User: My target is profilin, an actin-binding protein, from Entelegynae spiders. What site does my 84-residue minibinder cover?

Target: MKWDEFARQLTDVASGSGRCVFAAIHSAEDGTCLGRYPKDGQQVKVNEIMHIKKAFRDPTILYSSGITLKDTRFTYVKVEKNVLLGRTTHLACLIMQTDKVYIICVYPGDELTKNVYYNCESVNERIRNSS

Starting binder: QSEKYKRLLKKMRKRHKYILKNAKKMSKEEKEEALKEQIKITPEALEEFFEENADEDVFSIQFDEEELKMFDRYNEVLDALLNQ

Predicted complex (target, then binder):
């Protein structure tokens, strides 16, 4: 399984078509990083993922904590189906929960969230078909 | 039909401005009370926002410039109320 390539796919998209500045895939079981792009720099921490796991069960915990990714806190916006959305003025995040992984997307605030969602769903389909 | 949402936004703007200006002078009790209200008002405003836009796909909804600024201010306010 080429997890880094799945993450890179989310960043290797034309600007205006849902391009992420950072993407990562983490195990839903223990929160460990399976793949990320870019590879350099800080990873999303395991405790940040485990907090997100709790938040999918009870989003109200995010009202005071926000959504933290790589020590950057995003304001909670919405949980819709298996997707958690967060915002700052300049960045947004989309976190997709599946039964096996969390797909983490961080993108410029001027990108359309629906395009990031479609790209993320495409990666999810590829992951499903590879297992 | 967004009079409730507009009132919640105005309330949030006023609270954010007050808290950011005065946080260093607030007692622990004042910070705790402000936090309780903060974590109630913002989710109410978001719920009202999504109710007003219920006909649109959640992933297609966009925030205007003032709403976007409030996301950063919300985090700044939380930091001011939670940090010692």
């Amino acid at each position: 399984m080429k997890w880094d390539e799945f993450a890179r796919q989310l960043t290797d998209v034309a600007s205006g078509s849902g391009r992420c500045v950072f993407a990562a895939i983490h195990s839903a079981e223990d929160g460990t990083c399976l793949g990320r792009y870019p590879k350099d720099g800080q990873q999303v921490k395991v405790n940040e993922i485990m907090h997100i796991k709790k938040a999918f069960r009870d989003p109200t915990i995010l009202y005071s904590s926000g959504i933290t990714l790589k020590d950057t806190r995003f304001t909670y916006v919405k949980v819709e189906k298996n997707v958690l959305l967060g915002r700052t003025t300049h960045l947004a995040c989309l976190i997709m929960q599946t039964d096996k992984v969390y797909i983490i997307c961080v993108y410029p605030g001027d990108e359309l969230t629906k395009n990031v969602y479609y790209n993320c769903e495409s990666v999810n389909e590829r992951i499903r078909n590879s297992s | 039909q967004s009079e409730k949402y507009k009132r919640l936004l105005k309330k949030m703007r006023k609270r954010h401005k007050y808290i950011l200006k005065n946080a260093k002078k607030m007692s622990k009790e004042e910070k705790e009370e402000a936090l309780k209200e903060q974590i109630k008002i913002t989710p109410e405003a978001l719920e009202e926002f999504f109710e007003e836009n219920a006909d649109e796909d959640v992933f297609s909804i966009q925030f205007d410039e003032e709403e976007l600024k409030m996301f950063d201010r919300y985090n700044e306010v939380l930091d001011a109320l939670l940090n010692q």

Reply: It lies across profilin's strands and flanking helices, where hydrophobic patches sit among polar and charged residues. All structures and binding changes here are computed predictions, not measurements. Each variant is compared with the reference, the best binder so far.

User: Before I order glutamate in place of Ser60, does it hurt binding?

Reply: No, it is predicted to help. In the binder's loop, serine only grazes target Lys114, while glutamate rests against it, probably aided by length and opposite charge. Binder Glu47 also gains hydrogen bonds to target Tyr63 and Tyr76. This becomes the reference.

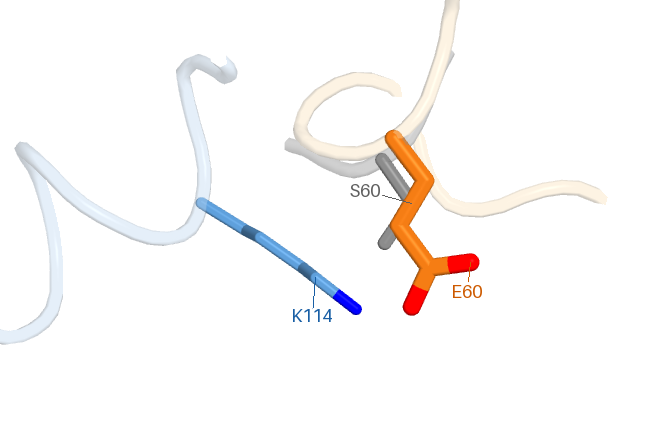
Glutamate (orange) in place of Ser60 (gray), beside target Lys114 (blue). Throughout, dashed lines are the polar contacts of just the one model drawn; the text goes by what most predictions agree on, which may be fewer bonds.

User: What do asparagine in place of Glu47 and isoleucine in place of Phe50 do to the complex?

Reply: They greatly weaken it in the model. Glu47 bonds to those tyrosines, and Phe50 covers target Val77 and Lys78. Smaller replacements may fall short, but the variant cannot be placed reliably.

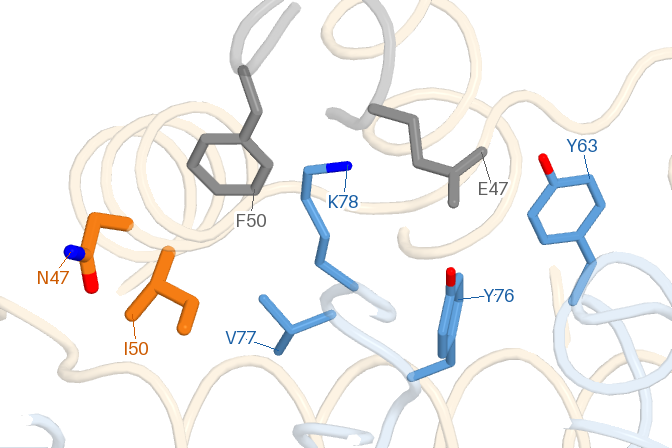
Asparagine and isoleucine in place of Glu47 and Phe50, overlaid on the reference pose near target Tyr63, Tyr76, Val77 and Lys78.

User: How do aspartate in place of Asn75 and isoleucine in place of Leu82 look?

Reply: Very poor; predicted binding drops sharply. Aspartate trades asparagine's hydrogen bonds with target Arg73 and Thr75 for a salt bridge to Arg73, perhaps because its side chain cannot donate. Isoleucine loses a marginal contact with target Ser64.

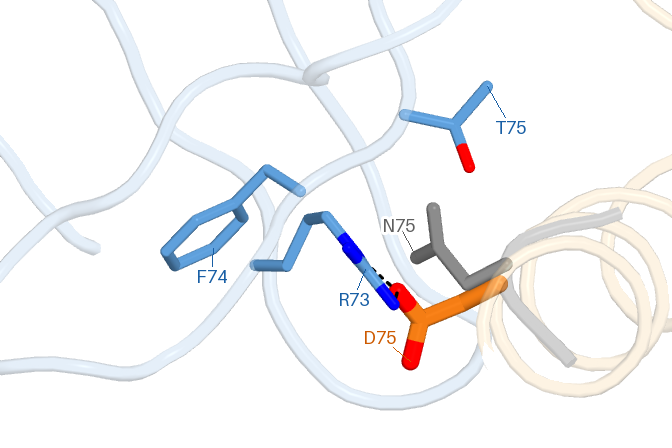
Aspartate in place of Asn75, near target Arg73, Phe74 and Thr75.

User: Would glutamine in place of Asn75 with threonine in place of Leu78 hurt?

Reply: Yes, modelled binding suffers. The longer amide keeps only some hydrogen bonds to target Arg73 and Thr75, and threonine scarcely reaches target Ser64, where leucine packs. Either could matter.

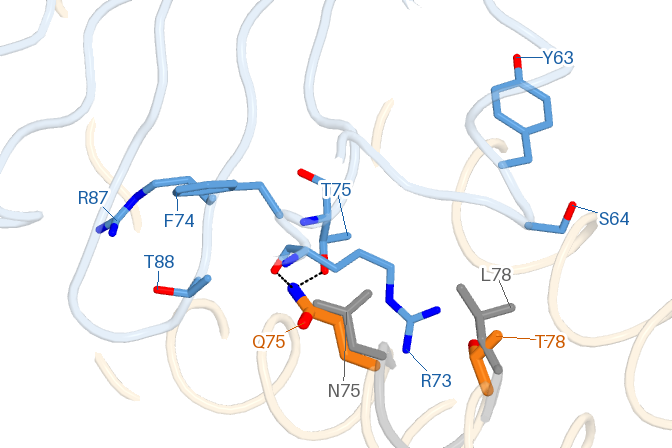
Glutamine and threonine in place of Asn75 and Leu78, near target Ser64, Arg73 and Thr75.

User: What does aspartate in place of Glu60 do to binding strength?

Reply: It falls steeply in the prediction, although a salt bridge replaces the packing against target Lys114. Since both residues are acidic, glutamate's extra reach may be important.

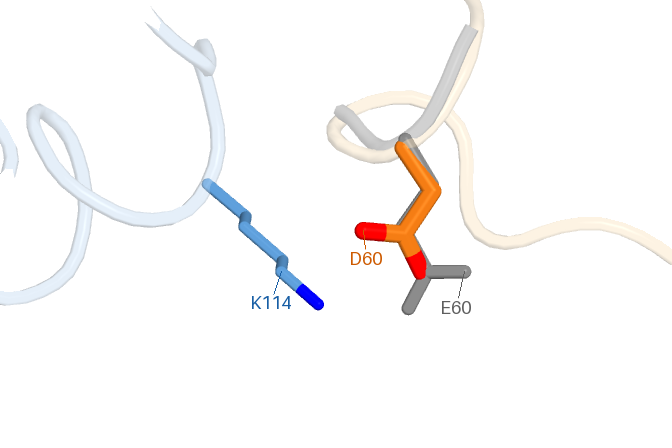
Aspartate in place of Glu60, beside target Lys114.

User: How does leucine in place of Lys69 look?

Reply: Poor; computed binding deteriorates. Both residues merely brush target Thr89, so local contacts don't explain it.

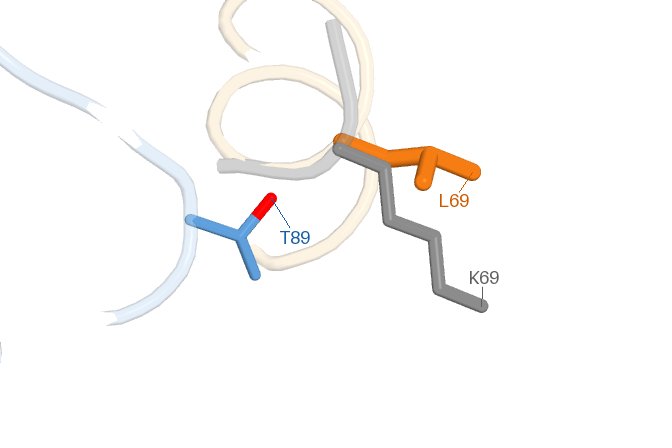
Leucine in place of Lys69, beside target Thr89.

User: Does alanine in place of both Leu68 and Leu82 cost anything?

Reply: Yes, binding is expected to suffer. Ala68 keeps the backbone hydrogen bond to target Thr89 but no longer reaches target Arg87, while Ala82 loses a faint touch on target Ser64. Reduced packing is a plausible cause.

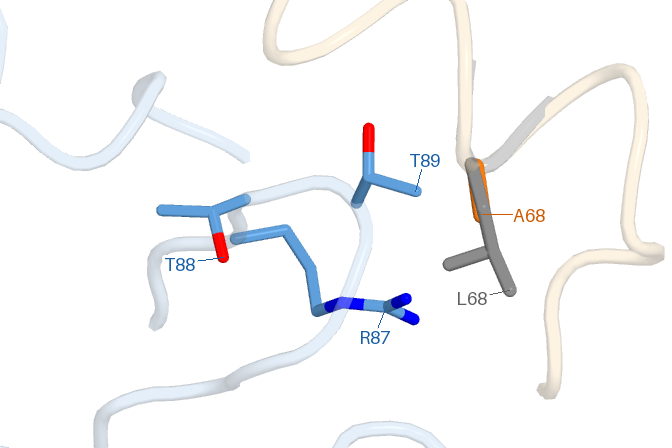
Alanine in place of Leu68, near target Arg87, Thr88 and Thr89.

User: What happens to the complex with glutamine in place of Phe63 and lysine in place of Asp72?

Reply: It is predicted to be much weaker. In the reference, Phe63 leans on target Arg87 and Asp72 hydrogen-bonds to target Thr89. Removing the ring and reversing the charge could disrupt both, though the new arrangement is uncertain.

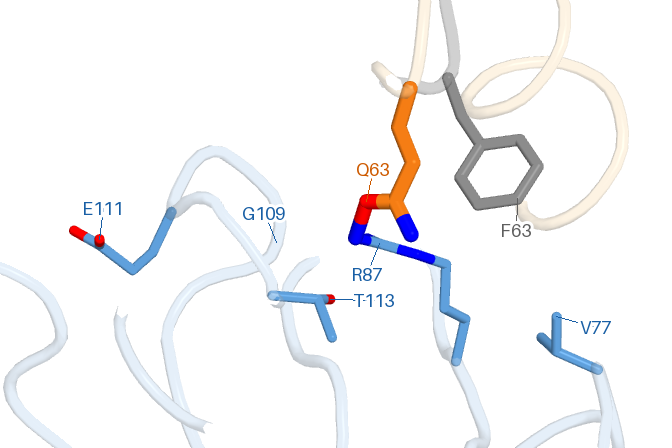
Glutamine in place of Phe63, near target Val77, Arg87 and Thr113.

User: How about phenylalanine in place of Glu44 and tyrosine in place of Val58?

Reply: Very poor; modelled binding deteriorates badly. Glu44 meets target Tyr63, and Val58 nestles against target Lys78, Glu80 and Leu85. The rings might crowd these spots, but no dependable pose emerges to check.

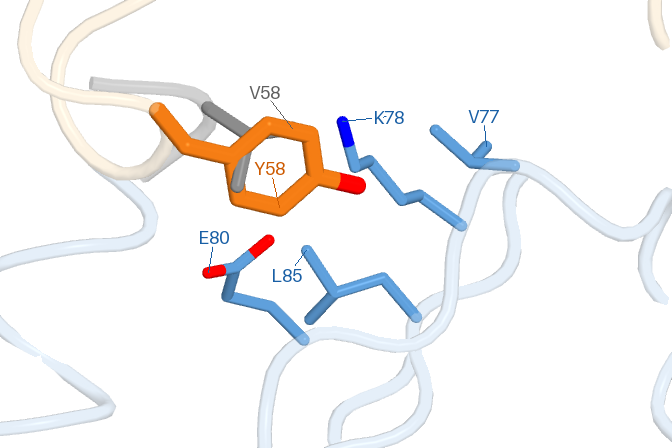
Tyrosine in place of Val58, near target Lys78, Glu80 and Leu85.

User: Before I order isoleucine in place of Pro43 with valine in place of Phe71, do they hurt?

Reply: Yes, predicted binding suffers. Isoleucine retains proline's contact with target Tyr63. Valine still meets target Thr75, Arg87 and Thr88 but misses Val77, suggesting the ring spans these strands better, though neither mutation is tested alone.

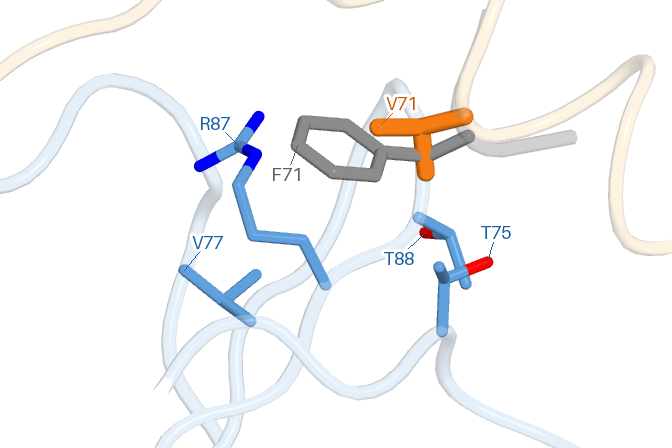
Valine in place of Phe71, near target Thr75, Val77, Arg87 and Thr88.

User: What do isoleucine in place of Glu44 and arginine in place of Glu51 do to the complex?

Reply: They weaken it considerably in the model. Position 44 lets go of target Tyr63, and position 51 loses its slight contact with target Lys78, which may repel arginine.

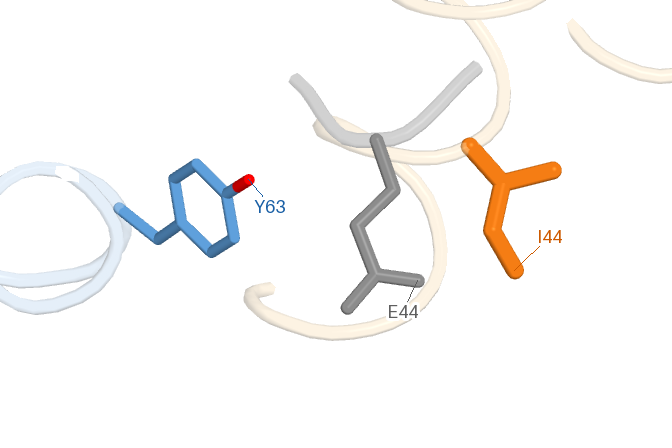
Isoleucine in place of Glu44, near target Tyr63.

User: How do valine in place of Ala34 and arginine in place of Pro43 look?

Reply: Promising: predicted binding improves, making this the reference. The long arginine reaches target Thr60 as well as Tyr63, while neither residue at 34 makes lasting contact; their shares can't be separated. Binder Asp57 gains a salt bridge to target Lys114. Binder Glu47 loses its hydrogen bonds, so those appear dispensable.

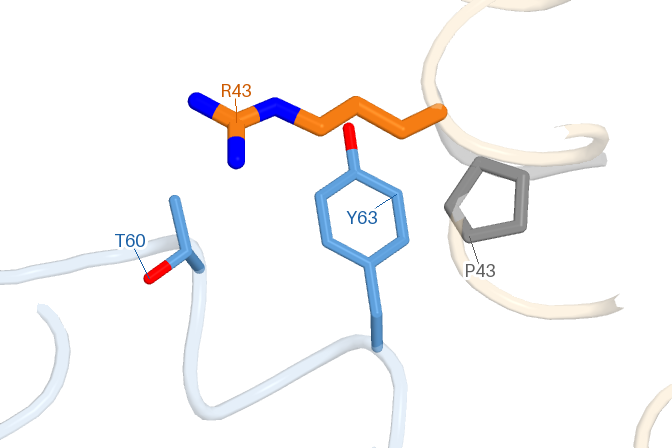
Arginine in place of Pro43, near target Thr60 and Tyr63.

User: Would phenylalanine in place of both Tyr18 and Val58, plus glutamate in place of Gln62, hurt?

Reply: Yes, computed binding declines. Position 18 stays off the interface, Glu62 settles against target Leu112, and Phe58 adds target Val83 and Leu85. However, binder Phe59 loses target Glu80 and Leu85, and binder Asp57 loses its salt bridge. The new ring may displace its neighbours.

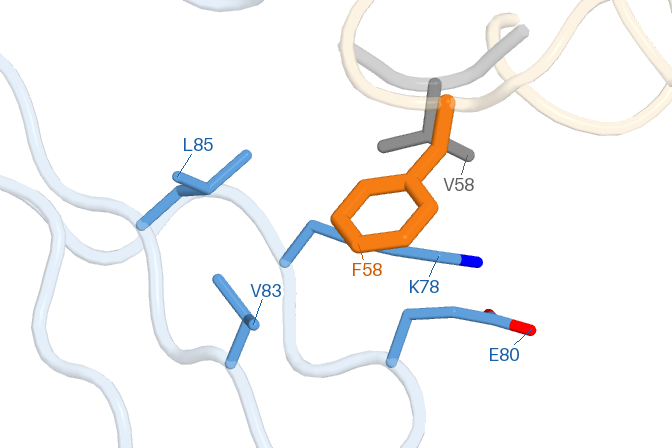
Phenylalanine in place of Val58, near target Glu80, Val83 and Leu85.

User: What do methionine in place of Val58, glycine in place of Leu78 and phenylalanine in place of Leu82 do to affinity?

Reply: It is predicted to plunge. Methionine touches more of the target, but binder Asp57 and Phe59 suffer those same losses. Glycine gives up packing against target Ser64 and Arg73 and may loosen its helix, while Phe82 finds no stable partner.

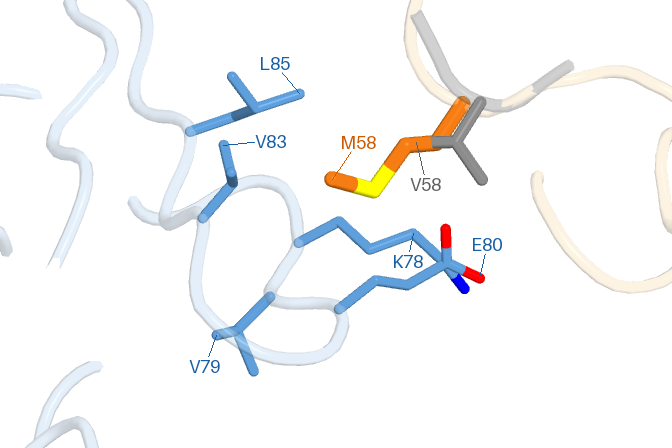
Methionine in place of Val58, near target Lys78, Glu80, Val83 and Leu85.

User: How does phenylalanine in place of both Tyr5 and Gln38 look, with glutamate in place of Asp72?

Reply: Promising: modelled binding improves, and all three join the reference. Positions 5 and 38 lack steady target contact before and after. Glu72 only skims target Thr89, abandoning aspartate's hydrogen bonds. Elsewhere, binder Tyr74 gains a hydrogen bond to target Gly66's backbone and binder Phe63 shifts from target Val77 to Arg87, but these contacts don't clearly explain the gain.

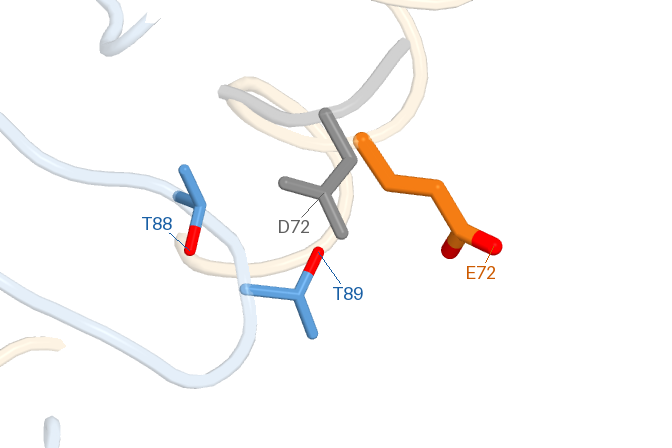
Glutamate in place of Asp72, near target Thr88 and Thr89.

User: Do tyrosine in place of Asn75 and serine in place of Asp79 hurt binding?

Reply: Yes, severely, according to the prediction. Asn75's hydrogen bonds and Asp79's salt bridge hold target Arg73, and neither replacement keeps a steady contact. Losing that polar anchor is the likely cause.

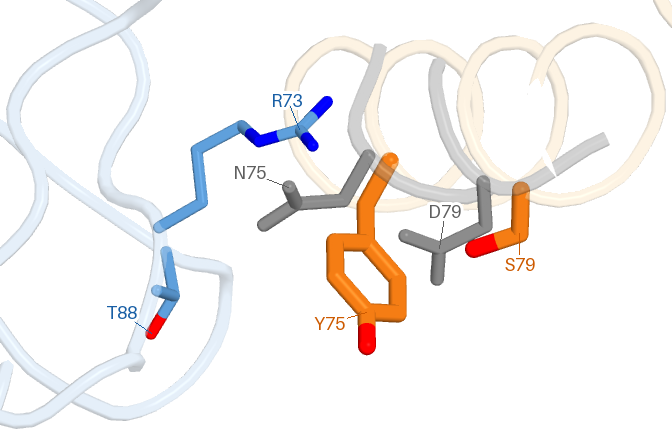
Tyrosine and serine in place of Asn75 and Asp79, near target Arg73 and Thr88.

User: Which design is best overall?

Reply: The one carrying Phe5, Val34, Phe38, Arg43, Glu60 and Glu72, which is predicted to bind far better than the start.

Final binder: QSEKFKRLLKKMRKRHKYILKNAKKMSKEEKEEVLKEFIKITREALEEFFEENADEDVFEIQFDEEELKMFERYNEVLDALLNQ

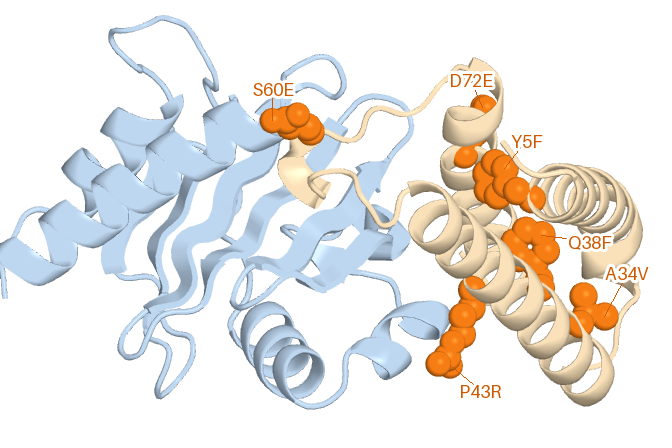
The final complex, with profilin pale blue, the binder pale orange and mutated side chains as orange spheres.

User: What does this target want from a binder?

Reply: The predictions favor aromatic packing bordered by polar anchors. Binder Phe50 and Phe71 cover the strands around target Val77, binder Phe63 meets target Arg87, and binder Phe59 sits among target Val83, Leu85, Lys114 and Tyr117. Binder Ile39, Arg43 and Tyr74 gather around target Tyr63.

For target Arg73, they favor a short amide at binder position 75, with leucine at 78 and aspartate at 79. For target Lys114, they favor an acidic binder loop, with aspartate at 57 and glutamate at 60, and a compact valine at 58.

They disfavor aspartate at binder position 60 and leucine at 69, each tested alone. Combined mutations also argue against enlarging Val58, replacing Glu44 or Asn75, and shrinking Phe50, Phe63, Leu68, Phe71 or Leu78. An added salt bridge or broader contact does not by itself mean better predicted binding.